The target was peptidase M55, with the sequence: MLRIVRRKPMTLKVYISVDMEGVSGVVHKDHTSRDGDDYQLARRLMTLEANAAIEGAFDARALEVVVNDSHGTMRNLIPELLDPRAQLITGSPKPLSMMQGIDNTFSAAICIGYHARAGTSGILDHTMSGRAVYDLRINGKSQGEFGLNSGIAGYFGVPMVMISGDSAATSQATDLVPDIVTAAVKEAVTRYSAKCLSPIMAQSLIKEQSKLGVESRELIAPIKYPTPTTLTLQFMNTAMAEIAEMIPGVERNNDVTVSYTSEDYLEAFKCIRALLIIAGTL

The starting minibinder, which served as the first template, had the sequence: DEEFERILRYVLSQVAAVVAIMEEEGPDNPDIWEITYTDPNVEIRVIIQYDAAGRIVVRMRIRR

Co-folded model of the target and the binder:
């Protein structure tokens, strides 16, 4: 059966979450840490990749673009270098972290400079806190930041339409969101070394794939985790789990592992985020 | 195979008809066109619209 439908476009508002570890040329803590010797170079490269995604979204007829600085201190993007057509969410803390400011008014979400989950052969693999998290699971399946953030976007009915990062991160994104558009800007040789596209080529690819992702948004389903949703957090040490258990509703699963179950995915996410903040004091 | 080729040709003829309409209307028309074909073995979805540069963009997804 064939159908042809003609409709007016909805207001096209695009959300862009920008991390640093997945930026082409970034491979080390000296790039990603604010006090690192290579940080100033890395924050410039991060801003240029964000600009490429902004340009791709506007080429796809976006009317509004909101960018969230989603790395570490969340004050890395250089405001005077950022494409002036975007609004920037900068600084921390943020209750929704890497997805702060997203809601049901957005038509598409883009992830720039992402990395693979903890325990993956990829550049700078970790999930939320490399110091605290050995493994994080959603309903029994290991997930990274892309998986967590997909749940937040999907809570608001927003499809994750495009991701850039190393090939490990983009492969994991395709496993979760089969129709997502990807830009693999580097391929890990080790956790700390990669074959990278040049900055210009990475930016060109990101612009092209961001446009394609936004244009394809109606072919890409938002992620809906089954409810009740259980988030499981395996910590790096026992003290983190011992203190996490103090929080009402947190269940101890073993010496290093806790879980939290909720009918409301955002409630579960916020619980896990709070537990990781607490773990960071230990 | 021959059946899939016939289906694809049929869908592409509809894309061409939509493109002709869009070219008559011009790039200032923001409307989106969606073409869907579904049978037990095949799903084809096509989204057609102008981009910001005034070019017609066709996006197709095929389920095998």
């Amino acid at each position: 059966m064939l159908r042809i439908v003609r409709r007016k476009p909805m207001t096209l508002k695009v959300y862009i979450s920008v991390d640093m570890e997945g930026v082409s040329g970034v491979v080390h803590k000296d790039h990603t840490s604010r006090d690192g010797d290579d940080y100033q170079l890395a924050r410039r490269l991060m801003t240029l990749e964000a600009n490429a995604a902004i340009e791709g979204a506007f080429d796809a007829r976006a009317l509004e673009v909101v960018v969230n600085d989603s790395h570490g201190t969340m004050r890395n993007l250089i405001p005077e270098l950022l494409d002036p057509r975007a609004q920037l969410i900068t600084g921390s803390p943020k209750p929704l972290s890497m997805m702060q400011g997203i809601d049901n008014t957005f038509s598409a979400a883009i992830c720039i400079g992402y990395h693979a989950r903890a325990g993956t052969s990829g550049i700078l693999d970790h999930t939320m806190s490399g110091r605290a998290v050995y493994d994080l699971r959603i309903n029994g399946k290991s997930q990274g930041e892309f998986g967590l953030n997909s749940g937040i976007a999907g809570y608001f009915g927003v499809p994750m339409v495009m991701i850039s990062g190393d090939s490990a991160a983009t492969s994991q994104a395709t496993d979760l969101v089969p129709d997502i558009v990807t830009a693999a800007v580097k391929e890990a040789v080790t956790r700390y070394s990669a074959k990278c596209l040049s900055p210009i080529m990475a930016q060109s690819l990101i612009k092209e794939q961001s446009k394609l992702g936004v244009e394809s948004r109606e072919l890409i389903a938002p992620i809906k985790y089954p409810t009740p949703t259980t988030l499981t957090l395996q910590f790096m040490n026992t003290a983190m789990a011992e203190i996490a258990e103090m929080i009402p509703g947190v269940e101890r699963n073993n010496d290093v592992t806790v879980s939290y179950t909720s009918e409301d995915y955002l409630e579960a996410f916020k619980c896990i985020r709070a537990l990781l903040i607490i773990a960071g004091t230990l | 195979d021959e059946e899939f080729e016939r289906i694809l040709r049929y869908v592409l003829s509809q894309v061409a008809a939509v493109v002709a309409i869009m070219e008559e209307e011009g790039p200032d028309n923001p409307d989106i066109w969606e073409i869907t074909y579904t049978d037990p073995n095949v799903e084809i979805r096509v989204i057609i619209q102008y981009d910001a540069a005034g070019r017609i963009v066709v996006r197709m997804r095929i389920r095998r």

Nothing was measured experimentally; all structures and binding effects were computational predictions.

## Variant 1: T36S

Benchmarked against the template, the T36S variant ranked about equally for predicted binding. In the binder's first strand, serine kept threonine's backbone hydrogen bond with target R3, a pairing that presumably had no need of the methyl group. A salt bridge between binder E34 and target R7 disappeared without evident cost. The edit was not retained.

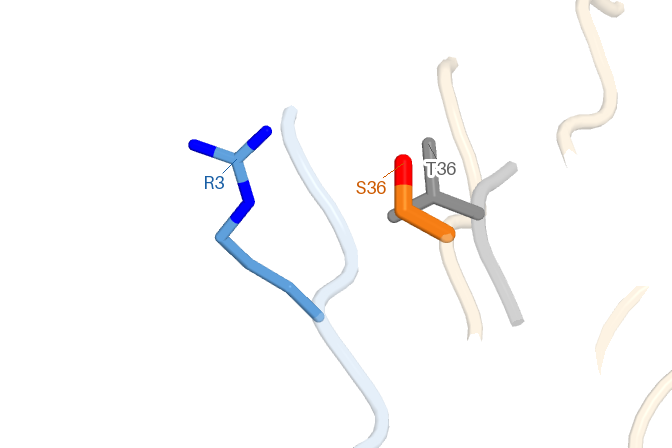
T36S beside target R3, with the old side chain in gray, the new one in orange and the target in blue. In every panel, a dashed line is a polar contact in that particular model; the text goes by what most predictions agree on, which may be fewer bonds.

## Variant 2: E25Y, I35Y and Y50L

Incorporating E25Y, I35Y and Y50L reduced predicted affinity, and the edits were discarded. In the template, the binder's helical E25 formed a salt bridge with target R6, first-strand I35 lay against target I4, and the backbone of second-strand Y50 hydrogen-bonded to target R61. The variant could not be placed reliably, so lost charge pairing and crowding by the larger Y35 remained conjectures.

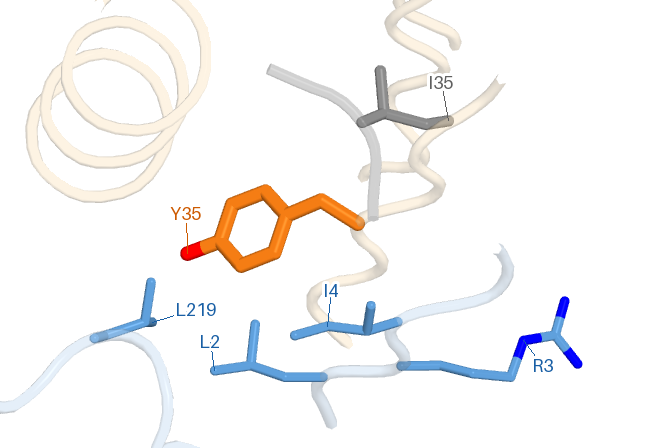
I35Y with target L2, R3, I4 and L219.

## Variant 3: E34D

Introduced into the template, E34D produced essentially no net change in modelled binding. Like glutamate, this first-strand aspartate paired with the backbone of target V5 and formed a salt bridge with target R7, suggesting that either acid could reach. It avoided the like charge of target E218, but binder R45 now approached target R7. The template was unchanged.

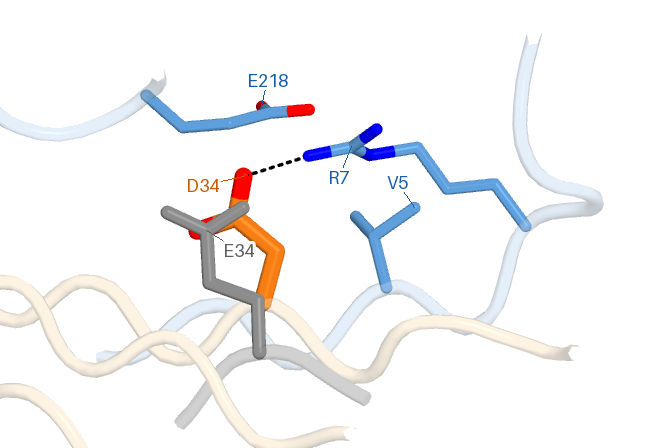
E34D with target V5, R7 and E218.

## Variant 4: Q14H

Q14H was best described as neutral for predicted binding and was not adopted. From the binder's helix, histidine rested against target L2 and I4 as glutamine had done. These hydrophobic residues apparently accepted either moderately sized side chain as cover.

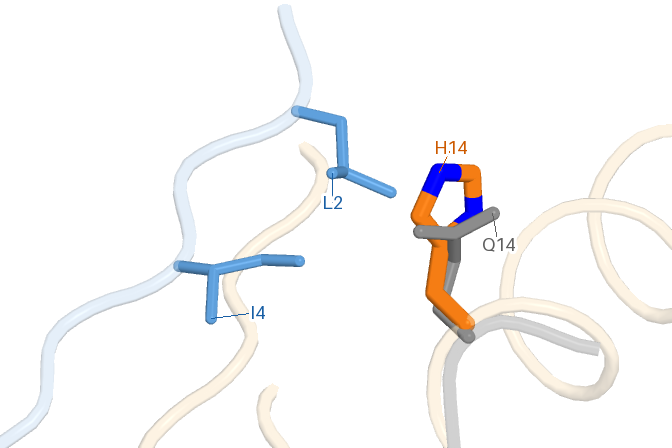
Q14H with target L2 and I4.

## Variant 5: T38Q

After T38Q, computed binding appeared unchanged, and the template was kept. Both residues joined the binder's first strand to target M1 through a backbone hydrogen bond, which probably explained the tolerance. A new bond from the backbone of binder P27 to target R61 brought no discernible benefit.

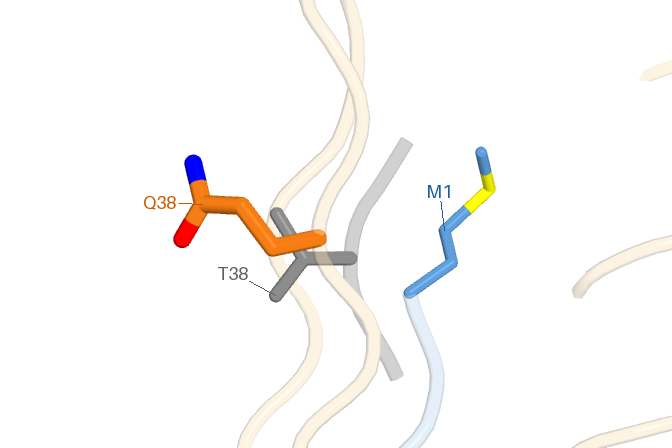
T38Q beside target M1.

## Variant 6: P30E, E34D and A52G

Grafting P30E, E34D and A52G onto the template greatly improved its predicted grip, and this variant became the template. In the binder's loops, E30 preserved proline's contact with target P9, while G52 kept a backbone hydrogen bond with target D59 but gave up alanine's packing there. Binder D34 retained its bonds to target V5 and R7.

Elsewhere, binder R45 gained a salt bridge with target E218 while nearing target R7, and binder R61 traded its salt bridge with target D179 for contact with target L219. Glycine's flexibility may have eased the fit, but no single edit could be credited; E34D alone had been neutral.

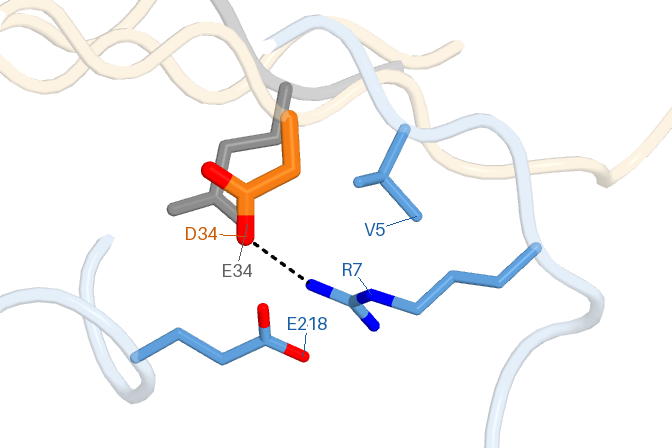
E34D with target V5, R7 and E218.

## Variant 7: Y10W, N29E and I32F

Compared with the template, the variant carrying Y10W, N29E and I32F ranked lower for predicted binding and was set aside. On the binder, helical W10 still met target L2, loop residue E29 turned a glancing contact with target R6 into a salt bridge, and first-strand F32 added target E218 to isoleucine's contacts. However, binder E30 left target P9, and binder R45 lost its salt bridge with target E218. These mixed changes offered no clear explanation.

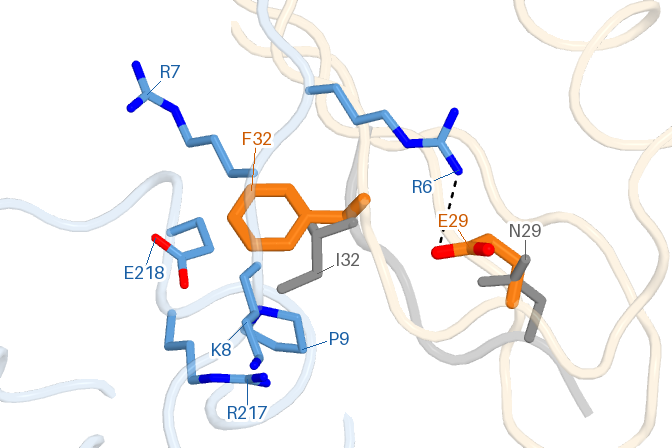
I32F and N29E with target R6, R7, P9 and E218.

## Variant 8: Y50R

Incorporating Y50R lowered the expected affinity, so tyrosine was kept. In the binder's second strand, Y50 and D51 had both hydrogen-bonded to target R61 through their backbones. Both bonds vanished, and the new arginine only grazed that residue, possibly because the positive charges repelled each other.

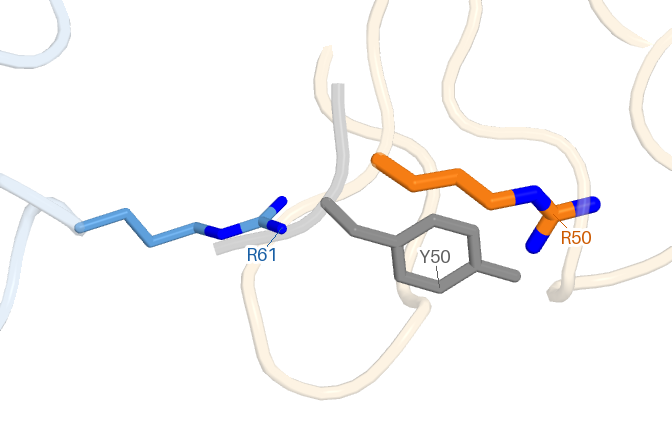
Y50R beside target R61.

## Variant 9: P27W, D34V and Y50D

Introduced together, P27W, D34V and Y50D produced a large loss in predicted binding and were rejected. Binder W27 lacked proline's backbone bond to target R61 and found no stable partner. Binder V34 kept the strand pairing and touched target E218, but could not form aspartate's salt bridge with target R7.

Binder D50 added a salt bridge with target R61, and binder D28 one with target K8, whereas the binder's helix lost contacts with target I4 and R6. The losses along the target's strand plausibly outweighed the gains, although the edits could not be separated.

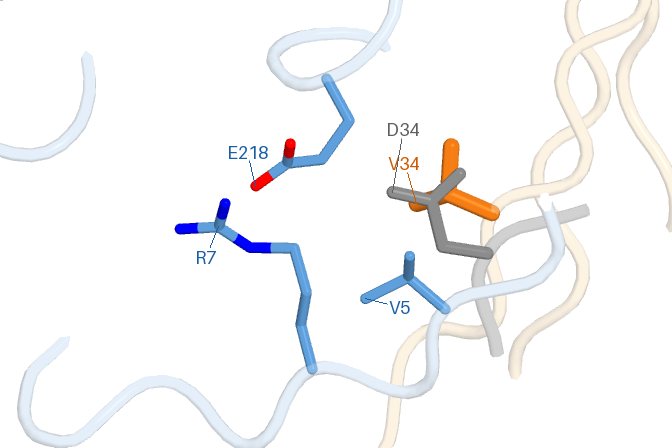
D34V with target V5, R7 and E218.

## Variant 10: D31N, T38S and D51A

The combination of D31N, T38S and D51A amounted to a severe setback for predicted binding and was dropped. No dependable binding geometry emerged. In the template, the binder's loop residue D31 formed a salt bridge with target R6 and its second-strand D51 another with target K211, while binder T38 bonded to target M1 through the backbone. Removing the two charges was a plausible but unproven cause.

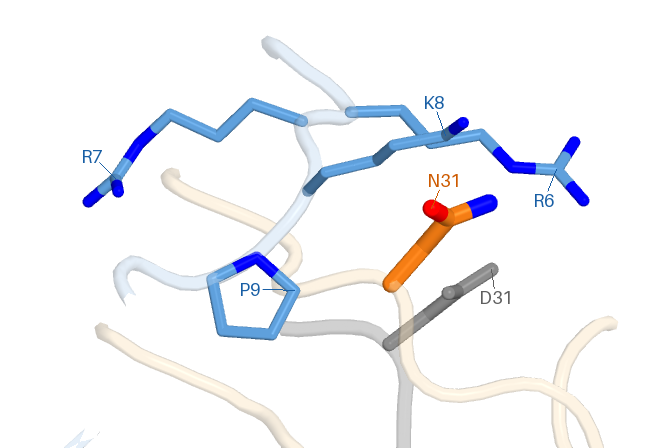
D31N with target R6, R7, K8 and P9.

## Variant 11: T38Q

After T38Q was applied to the current template, modelled binding seemed unaltered, and threonine stayed. The backbone hydrogen bond with target M1 again persisted, supporting the inference that this end of the binder's strand contributed chiefly its main chain.

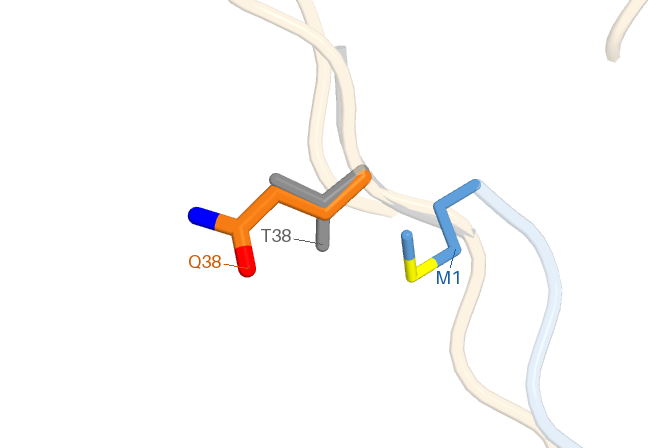
T38Q with target M1.

## Variant 12: R59V

Grafting R59V onto the template greatly tightened its predicted grip, and the edit was carried forward. In the binder's third strand, arginine had touched target L212 and formed a salt bridge with target E215, but lay near the positive target K211. Valine instead nestled against E215, S216 and L219 of the target's helix, and binder Q49 gained a hydrogen bond to the backbone of target E215.

A compact, strand-favoring side chain probably relieved repulsion and allowed a closer fit. The gain came despite the loss of binder R45's salt bridge with target E218 and binder Y50's bond to target R61.

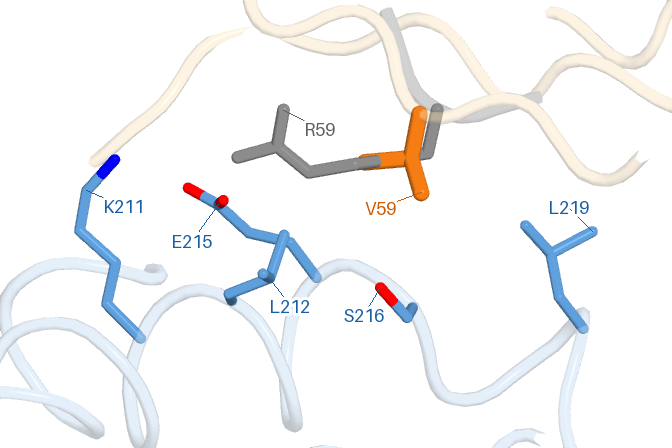
R59V with target K211, L212, E215, S216 and L219.

## Variant 13: E25Q

Set against the new template, the E25Q variant ranked lower for computed binding and was not kept. The binder's helical glutamate had formed a salt bridge with target R6, which glutamine scarcely contacted. Because the two side chains are similar in size, the missing charge was the likely cause.

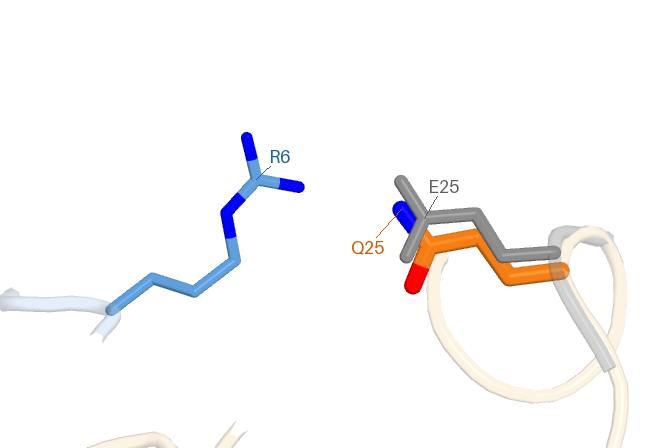
E25Q beside target R6.

## Variant 14: E25K, I47V and R61V

Incorporating E25K, I47V and R61V sharply reduced predicted affinity, and the template stood. Binder K25 confronted target R6 with a like charge in place of a salt bridge. The valines, in the binder's second and third strands, maintained contact with target L219, but binder R61's hydrogen bond to that residue's backbone was gone. A penalty for charge reversal would agree with E25Q, though the valines may have contributed.

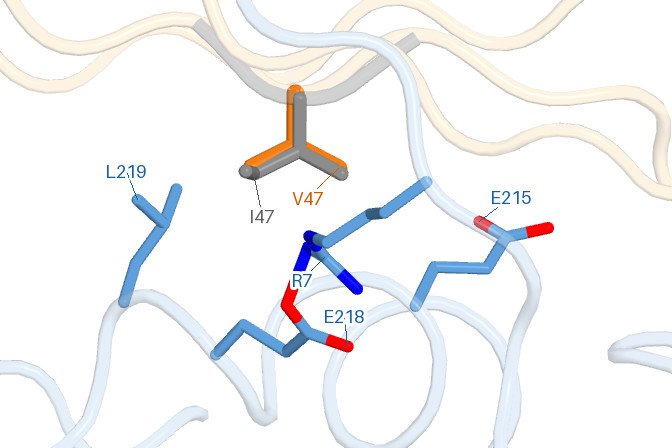
I47V with target R7, E215, E218 and L219.

## Variant 15: E30P

Introduced into the template, the reversion E30P produced no appreciable change in predicted binding, and glutamate remained. Either loop residue leaned against target P9. With E34D also neutral alone, this suggested that the gain in variant 6 arose from A52G or from the combination, although A52G was never isolated.

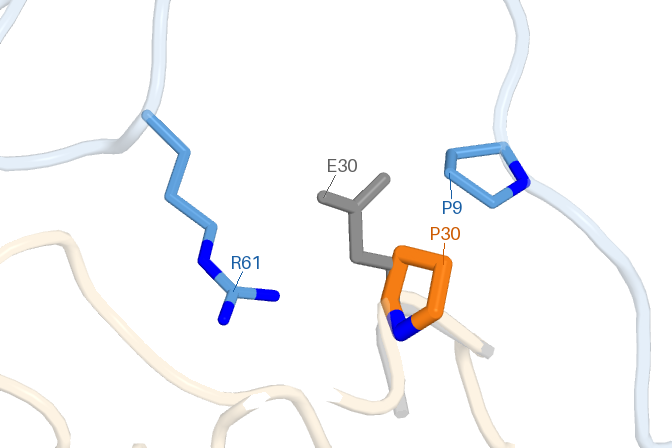
E30P with target P9 and R61.

## Variant 16: D51Y

D51Y was judged a major liability for modelled binding and was discarded. The binder's aspartate had formed a salt bridge with target K211, whereas tyrosine lay against target A60 and R61. Hydrogen bonds from binder P27 to target R61 and from binder Q49 to target E215 also disappeared. Both the lost charge and the added bulk may have unsettled this region.

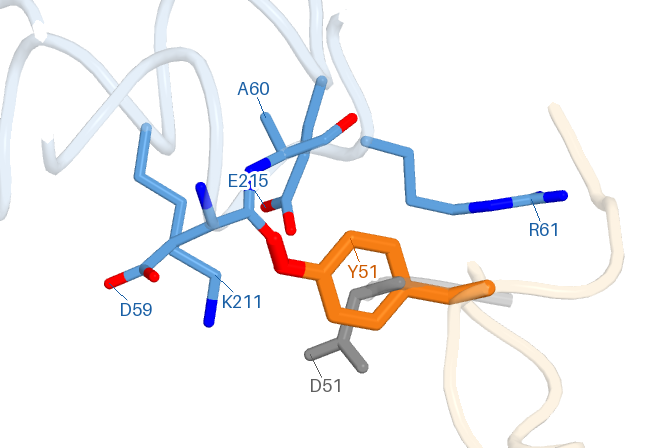
D51Y with target D59, A60, R61, K211 and E215.

## Variant 17: D31I, W33Y and T38E

After D31I, W33Y and T38E, predicted binding appeared far weaker, and none was retained. In the template, binder D31 paired with the charge of target R6, binder W33 covered target I4 and R6 from the first strand, and binder T38 bonded to the backbone of target M1. Removing the acid and shrinking the ring may have weakened the hold on target R6, but the variant's placement was too uncertain to tell.

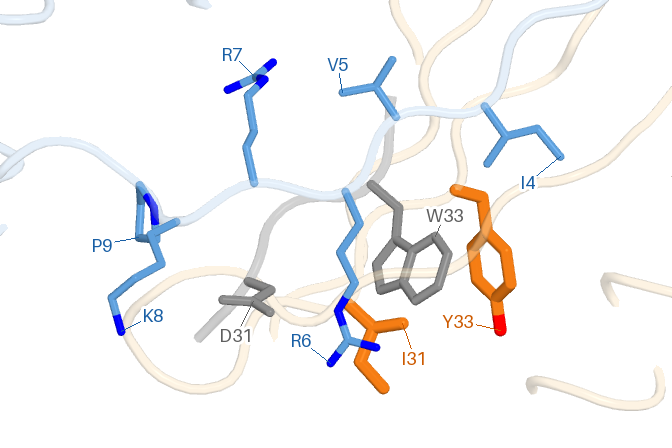
D31I and W33Y, laid onto the template's pose, with target I4, R6 and R7.

## The resulting design

The best design carried P30E, E34D, A52G and R59V, had a confidently modelled interface, and ranked far above the starting minibinder for predicted binding.

Its sequence was: DEEFERILRYVLSQVAAVVAIMEEEGPDNEDIWDITYTDPNVEIRVIIQYDGAGRIVVVMRIRR

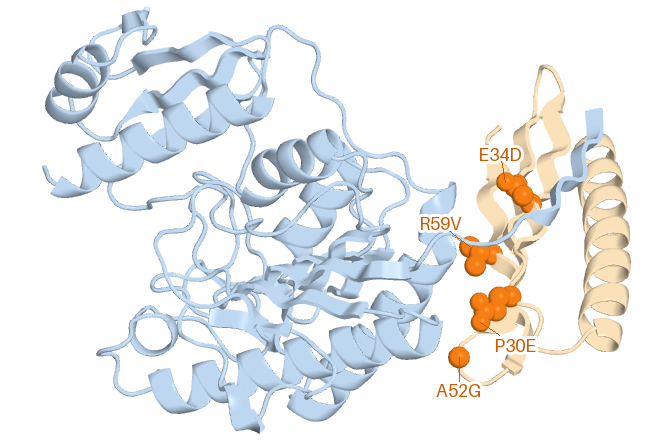
The final complex, with the target in pale blue, the binder in pale orange and side chains differing from the start as orange spheres.

The predictions favored a binder whose residues 32, 34, 36 and 38 paired through the backbone with the target's N-terminal strand, while binder Y10, W33, I35 and Y37 covered target L2 and I4. They also favored acids facing the target's basic residues, most clearly at binder position 25 for target R6 and position 51 for target K211. Support for acids at binder positions 31 and 34 came from combined edits and was less certain.

Against the target's helix, the preferred residue at binder position 59 was a compact, hydrophobic valine, and glycine at 52 was possibly helpful. Binder positions 14, 30, 36 and 38 tolerated the single edits tried. The predictions disfavored removing the charge at binder position 25, replacing the acid at 51 with a bulky ring, and placing arginine at 50 or 59, close to the target's own positive charges.